The target is the penicillinase repressor from Actinomycetota.

Target sequence: MARVRGFGELEANIMDRLWNRDPETDATVRDIFDQLSVERHIAYTTVMSTMDNLHGKGWLSRERDGKAYRYRPTMTREQHSARLMLEALSGGGRSEAVLSHFVAQIDAAESADLRAALRRLARKSSRK

Starting nanobody (both chains numbered sequentially): EVQLVESGGGLVQAGGSLRLSCVASGIRFGLGPMAWYRQPPGNERDWVATILFDGSKYADSVKGRFTVSRDNAKNTLYLQMNSLEPEDTATYYCWDIYKEIWGQGTLVTVSS

Predicted starting complex, target first:
């Protein structure tokens, strides 16, 4: 069985906003609240508590900057997506069979990306 | 059952070094993301470092002094702490992000 770590709706929206930012920048609760408030009715304190919870669960790092915490993701969107794929593979039965079904369902661009990634890995590990 | 057990804490003078270990039983770390947190006396638990498949991240307060690593053969996560300061005094915990498992903690005391 694939082990998928699900975010609640607000958690997912917050992570999406943080993942869409420049990786070198961080964000305050105010920054995220201002972005979310454009699209939905939400309380500042709800955004604050959700970001604090995400920090406590390891999804965000934070540093105190005088008045407020500044948050950033501990993992990129791609790192998170890759981990979810690995969890699905590990929990989903025989890995050979899971991979066979996976590759049968991907498109040509994804297949090309996968082949390229595998070639890079093979070059790196050939010396061992 | 599934457990994470930290060890290696103790009393050390400022400027000293310690290496913490976190050993898993009942699960295998593999290449999954793991983190170190610390809880100073009377304060909340705060992030220290995260190890990923392809790199590591550190809190600004420990960057350059602490190094996180792992040995998958021993199913062990490490935190090498150098140039310790009194402000590093805390109980240190390892955390498995995706499995949501905490260790029981190991106390580090840095005397001035």
């Amino acid at each position: 069985m694939a082990r998928v770590r699900g975010f609640g709706e607000l958690e997912a929206n917050i992570m999406d906003r943080l993942w869409n930012r420049d990786p070198e920048t961080d964000a305050t609760v105010r920054d995220i609240f201002d972005q979310l408030s454009v699209e939905r009715h939400i309380a500042y304190t709800t955004v604050m508590s959700t970001m604090d919870n995400l920090h406590g669960k390891g999804w965000l790092s934070r540093e105190r900057d005088g008045k407020a915490y500044r948050y950033r993701p501990t993992m990129t969107r791609e790192q998170h997506s890759a981990r979810l794929m690995l969890e699905a593979l590990s929990g989903g039965g025989r890995s050979e069979a899971v991979l066979s079904h996976f590759v049968a369902q991907i498109d040509a661009a994804e297949s090309a990306d996968l082949r390229a990634a595998l070639r890079r890995l093979a070059r790196k590990s050939s010396r061992k | 059952e599934v457990q994470l057990v930290e060890s290696g804490g103790g009393l050390v003078q400022a400027g000293g070094s310690l290496r913490l270990s976190c050993v898993a039983s009942g699960i295998r770390f593999g290449l999954g993301p793991m983190a170190w947190y610390r809880q100073p006396p009377g304060n909340e638990r705060d992030w220290v470092a995260t190890i990923l498949f392809d790199g590591s991240k550190y809190a600004d307060s420990v960057k350059g002094r602490f190094t996180v690593s792992r040995d998958n053969a021993k199913n062990t996560l490490y935190l090498q702490m150098n140039s310790l300061e009194p402000e590093d005094t805390a109980t240190y915990y390892c955390w498995d992000i995706y499995k949501e498992i905490w260790g029981q903690g190991t106390l580090v005391t840095v005397s001035s």

All structures and outcomes here are model predictions, not experimental results.

## Variant 1: positions 97 and 98

Per the model, binding after the nanobody mutations Ile97→Lys and Tyr98→Gln drops sharply relative to the parent sequence, here the starting design. Both original CDR3 residues rest against target Trp59 and Met75, and Tyr98 also contacts target Arg83 and hydrogen-bonds to His80. The variant has no reliable pose. Polar replacements probably suit this hydrophobic patch poorly, though their effects cannot be separated here.

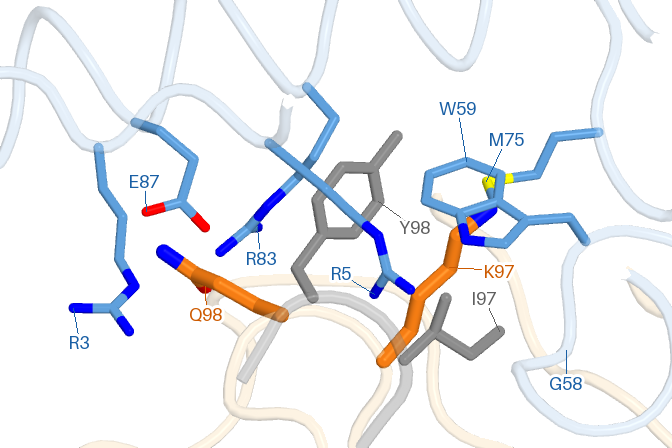
Ile97→Lys and Tyr98→Gln overlaid on the parent pose near target Trp59, Met75 and Arg83, with old side chains gray, new ones orange and target residues blue. The close-ups each come from a single predicted structure, whose polar contacts are dashed; the text counts only contacts that most of the models share.

## Variant 2: position 59

Ala59→Val seems to enhance predicted affinity. In CDR2, alanine only grazes target Glu63, whereas the larger valine packs against it, plausibly filling spare room. Nanobody Trp47 also gains a backbone hydrogen bond to target His55. This variant becomes the parent sequence.

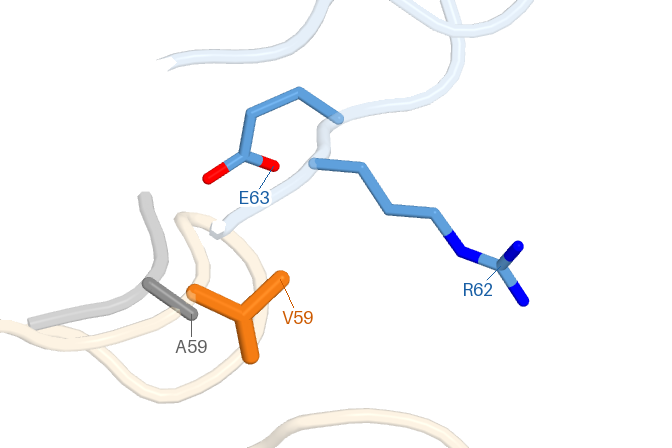
Ala59→Val beside target Arg62 and Glu63.

## Variant 3: position 59

Val59→His has a roughly neutral influence on predicted binding. Histidine keeps the packing on target Glu63 and adds hydrogen bonds to that residue and the backbone of Arg62. The cost of shedding water from these polar groups may offset the new bonds. Val59 stays.

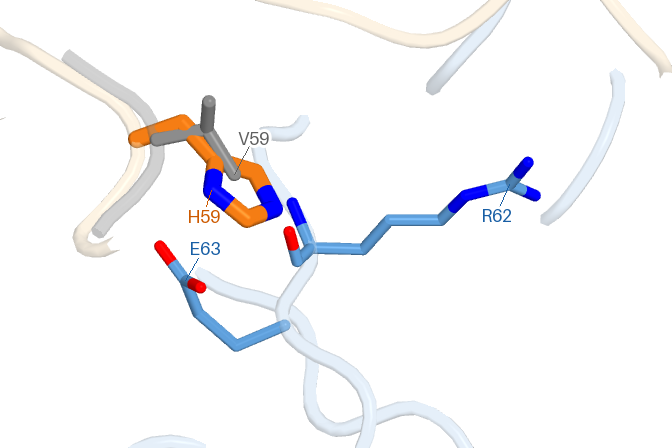
Val59→His beside target Arg62 and Glu63.

## Variant 4: position 31

After Leu31→Asp, modelled binding falls far below that of the parent sequence. This CDR1 leucine only brushes target Arg83, and the aspartate variant cannot be placed with confidence. So light a contact does not explain the loss, and Leu31 stays.

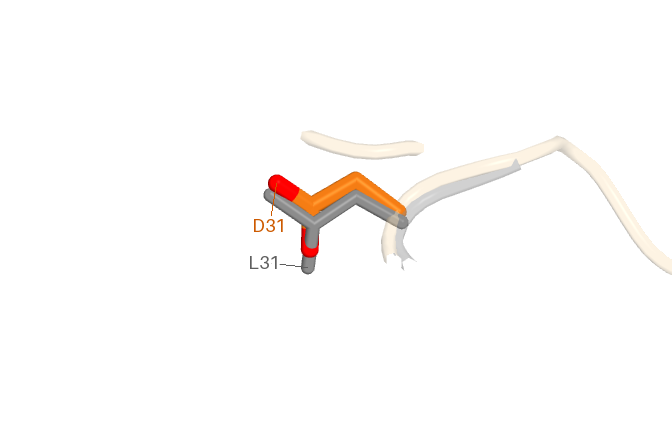
Leu31→Asp overlaid on the parent pose, with no target residue near enough to draw.

## Variant 5: position 95

Trp95→Tyr seems to enhance predicted affinity greatly. At the base of CDR3, both rings pack on target Lys57 and hydrogen-bond to its backbone, so the contacts alone do not account for the gain. The smaller ring may fit better, or its hydroxyl may offer better bonding geometry. Tyr95 is carried forward.

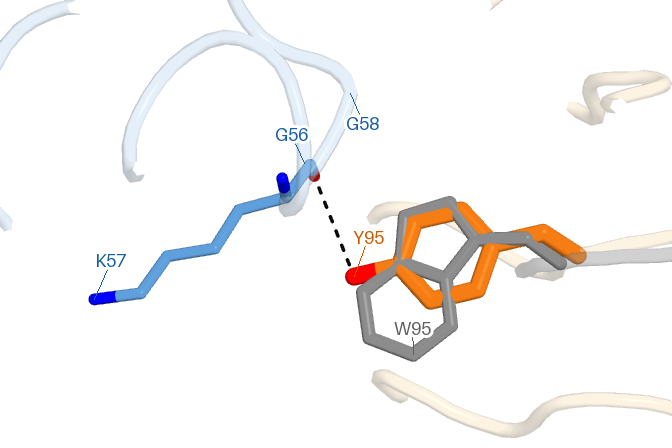
Trp95→Tyr beside target Gly56, Lys57 and Gly58.

## Variant 6: positions 52 and 98

Together, Leu52→Phe and Tyr98→Phe disfavor binding in the prediction. Phe52 in CDR2 keeps leucine's contact with target Met75 and adds Gln79. Phe98 still lies against target Trp59, Met75 and Arg83, but lacks the hydroxyl and loses contact with His80.

The pose shifts. New contacts form, including a salt bridge from nanobody Glu100 to target Arg83, while nanobody Asp54 and Lys57 lose their hydrogen bonds to target Gln79 and Pro73, respectively. Either mutation could be responsible, and neither is kept.

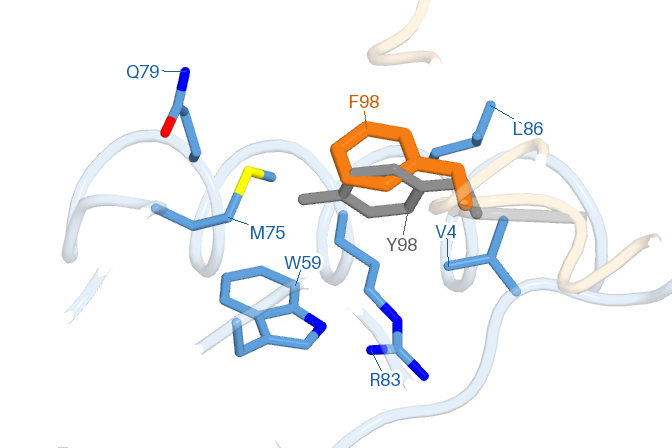
Tyr98→Phe near target Trp59, Met75 and Arg83, with the parent overlaid on the new pose.

## Variant 7: positions 32 and 99

Per the model, binding after Gly32→Ala and Lys99→Glu moves upward relative to the parent sequence. Position 32 in CDR1 grazes target Arg83 before and after. Lys99 in CDR3 has no lasting contact in the parent, and Glu99 only skims target Arg3. Elsewhere, nanobody Arg28 gains a hydrogen bond to target Ser90, and nanobody Lys57 loses one to the backbone of target Thr74.

Alanine might stiffen the loop, or glutamate might suit the nearby arginines, but neither can be credited alone. Both are carried forward.

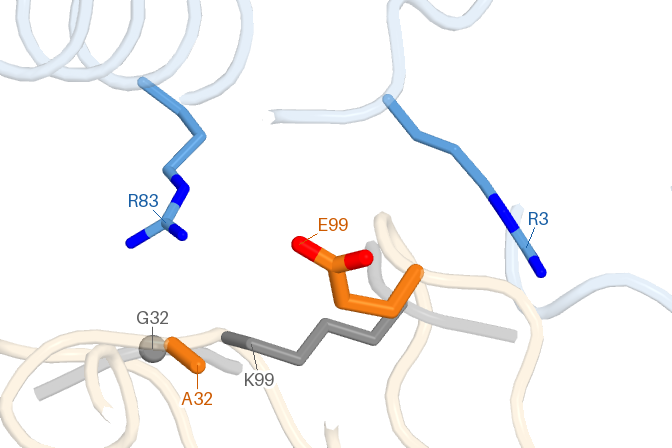
Gly32→Ala and Lys99→Glu with target Arg3 and Arg83.

## Variant 8: position 95

Tyr95→Gln seems to diminish predicted affinity severely, leaving no dependable pose. Glutamine can donate a hydrogen bond, as tyrosine does to the backbone of target Lys57, but has no ring to lay against that residue. Since tryptophan also makes both contacts, aromatic packing appears important here. Tyr95 stays.

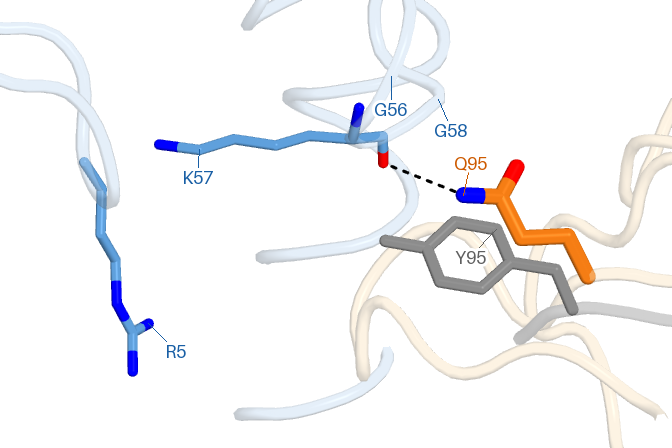
Tyr95→Gln near target Gly56, Lys57 and Gly58.

## Variant 9: position 57

Lys57→Tyr in the nanobody's CDR2 disfavors predicted binding. Lysine hydrogen-bonds to the backbone of target Pro73 and packs along Thr74. Tyrosine does neither and only brushes target Gln79, suggesting that this spot needs a slender, flexible donor. The lysine stays.

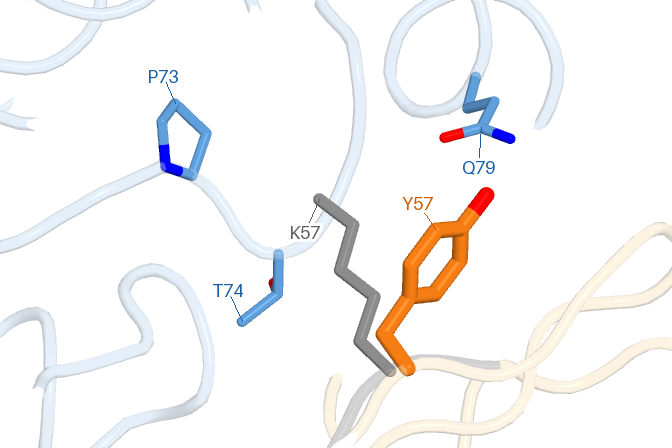
Nanobody Lys57→Tyr with target Pro73, Thr74 and Gln79.

## Variant 10: position 97

After Ile97→Trp, computed binding moves steeply downward from the parent sequence. Isoleucine nestles against target Gly58, Trp59 and Met75, while the tryptophan variant finds no convincing pose. The large ring probably does not fit, despite being hydrophobic. Ile97 stays.

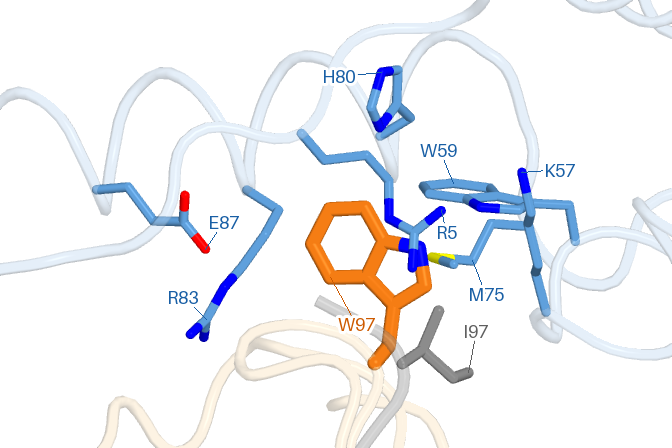
Ile97→Trp overlaid on the parent pose near target Trp59, Met75 and His80.

## Variant 11: positions 57 and 97

Lys57→Glu with Ile97→Val seems to diminish predicted affinity greatly, and the pose becomes uncertain. Glutamate cannot donate lysine's hydrogen bond to the backbone of target Pro73, and valine offers less surface to target Gly58, Trp59 and Met75. Either could contribute, so this does not show whether valine alone is tolerated. Neither is kept.

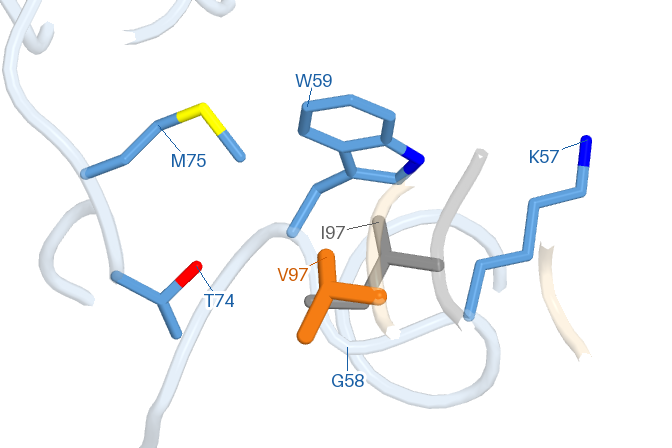
Ile97→Val near target Gly58, Trp59 and Met75.

## Variant 12: positions 58 and 101

Tyr58→Ser and Ile101→Leu together have little influence on predicted binding. Nanobody position 58 grazes target Glu63 with either side chain, and position 101 makes no persistent contact, which probably explains the tolerance. Nanobody Thr50 gains packing on target Thr74, while Arg28 loses its bond to target Ser90. The parent sequence stands.

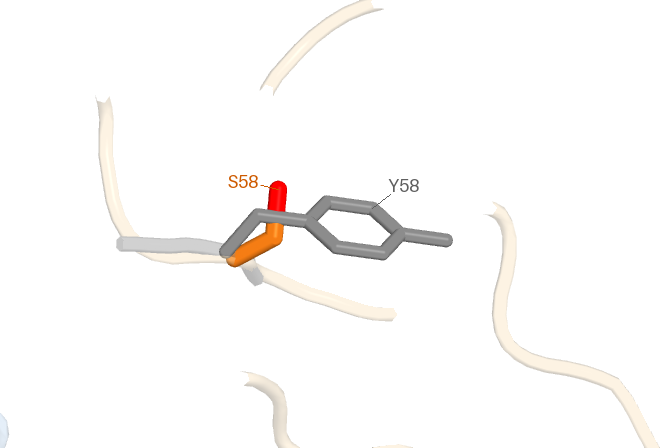
Tyr58→Ser, with no target residue near enough to draw.

## Variant 13: position 54

Per the model, binding after Asp54→Trp falls far below the parent sequence. This CDR2 aspartate hydrogen-bonds to target Gln79, and the variant yields no trustworthy pose. Tryptophan likely both forfeits that bond and crowds the site. Asp54 stays.

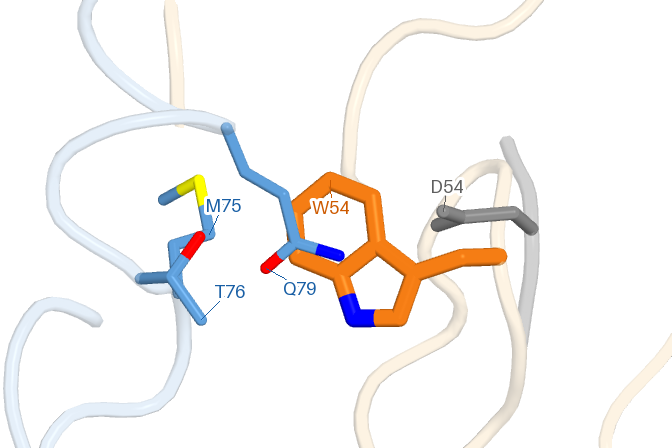
Asp54→Trp overlaid on the parent pose near target Met75, Thr76 and Gln79.

## Variant 14: position 28

Arg28→Ser seems to leave predicted affinity about intact. The CDR1 arginine hydrogen-bonds to target Ser90, while the shorter serine makes no stable contact. That bond appears to be worth little, consistent with its loss in variant 12. The parent sequence stands.

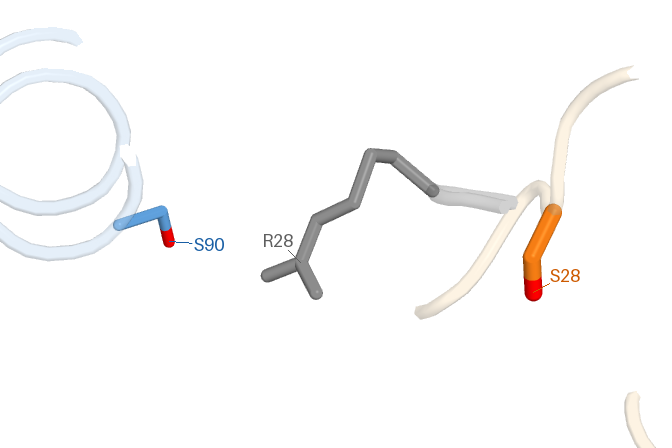
Arg28→Ser with target Ser90.

## Variant 15: positions 52 and 99

Leu52→Phe with Glu99→Ser strongly disfavors predicted binding. In the parent, Leu52 packs on target Met75 and Glu99 skims target Arg3; the variant cannot be placed reliably. Phe52 also features in the setback of variant 6, hinting that the ring is too bulky, but it is never tested alone. Neither mutation is kept.

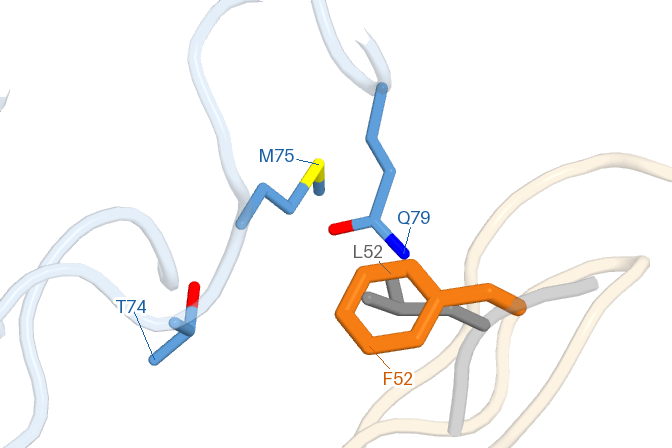
Leu52→Phe near target Thr74, Met75 and Gln79.

## Variant 16: position 59

After Val59→Asp, modelled binding drops sharply relative to the parent sequence. Valine now lies only lightly against target Arg62 and Glu63. Aspartate brings a negative charge close to Glu63, and nanobody Trp47 loses its packing on target His55. Repulsion is the likely cause, since alanine, valine and histidine are all accommodated here. Val59 stays.

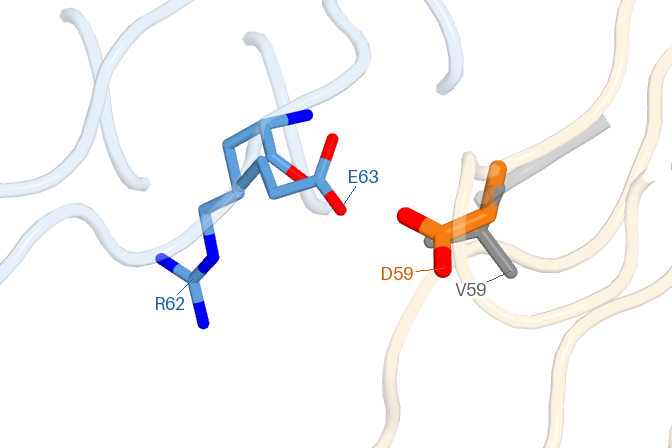
Val59→Asp beside target Arg62 and Glu63.

## Variant 17: position 98

Tyr98→Gln seems to diminish predicted affinity greatly. Tyrosine spans target Trp59, Met75, His80 and Arg83 and hydrogen-bonds to His80, whereas glutamine only brushes Arg83 and Glu87. Nanobody Leu52 gains packing on target Gln79, but the hydrogen bonds to target Ser90 and Pro73 disappear, and nanobody Lys63 nears the like charge of target Arg72. This mutation alone could therefore account for the drop in variant 1. Tyr98 stays.

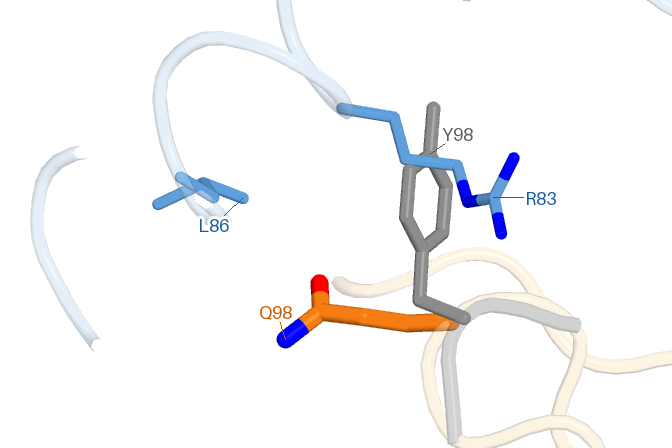
Tyr98→Gln near target Arg83 and Leu86, with the parent overlaid on the new pose.

## The best design and what the target favors

Variant 7 is the best overall, carrying Gly32→Ala, Ala59→Val, Trp95→Tyr and Lys99→Glu. It has a confidently modelled interface and is predicted to bind far better than the starting design.

Final sequence: EVQLVESGGGLVQAGGSLRLSCVASGIRFGLAPMAWYRQPPGNERDWVATILFDGSKYVDSVKGRFTVSRDNAKNTLYLQMNSLEPEDTATYYCYDIYEEIWGQGTLVTVSS

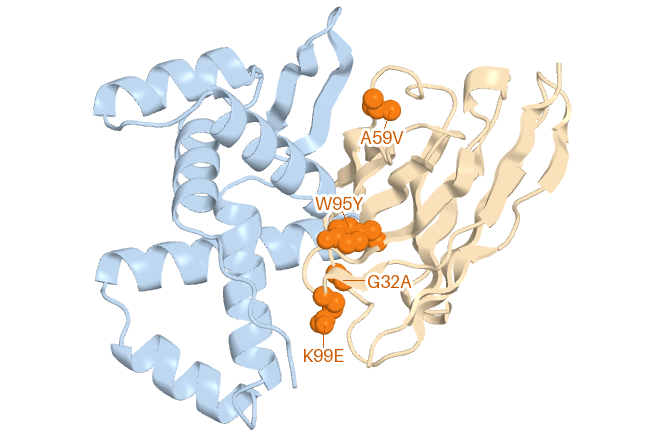
The final complex, with the target pale blue, the nanobody pale orange and side chains that differ from the start as orange spheres.

The predictions favor a CDR3 that covers target Trp59 and Met75 with a medium-sized hydrophobic residue at 97 and a tyrosine at 98 that also reaches target His80. Position 95 favors an aromatic hydrogen-bond donor against target Lys57, with tyrosine well ahead of tryptophan.

In CDR2, they favor keeping Leu52 on target Met75, Asp54 bonded to target Gln79 and Lys57 bonded to the backbone of target Pro73, with valine or histidine at 59. Leu31 in CDR1, which ends up against target Leu86, is also worth keeping. Nanobody framework residues Tyr37, Glu44, Asp46 and Trp47 engage the stretch from target His55 to Arg62, though none is tested by mutation. Nanobody positions 28, 58 and 101 appear tolerant.

The changes to avoid, by these predictions, are tryptophan at 54 or 97, tyrosine at 57, glutamine in place of the rings at 95 or 98, and aspartate at 31 or at 59, where it faces target Glu63.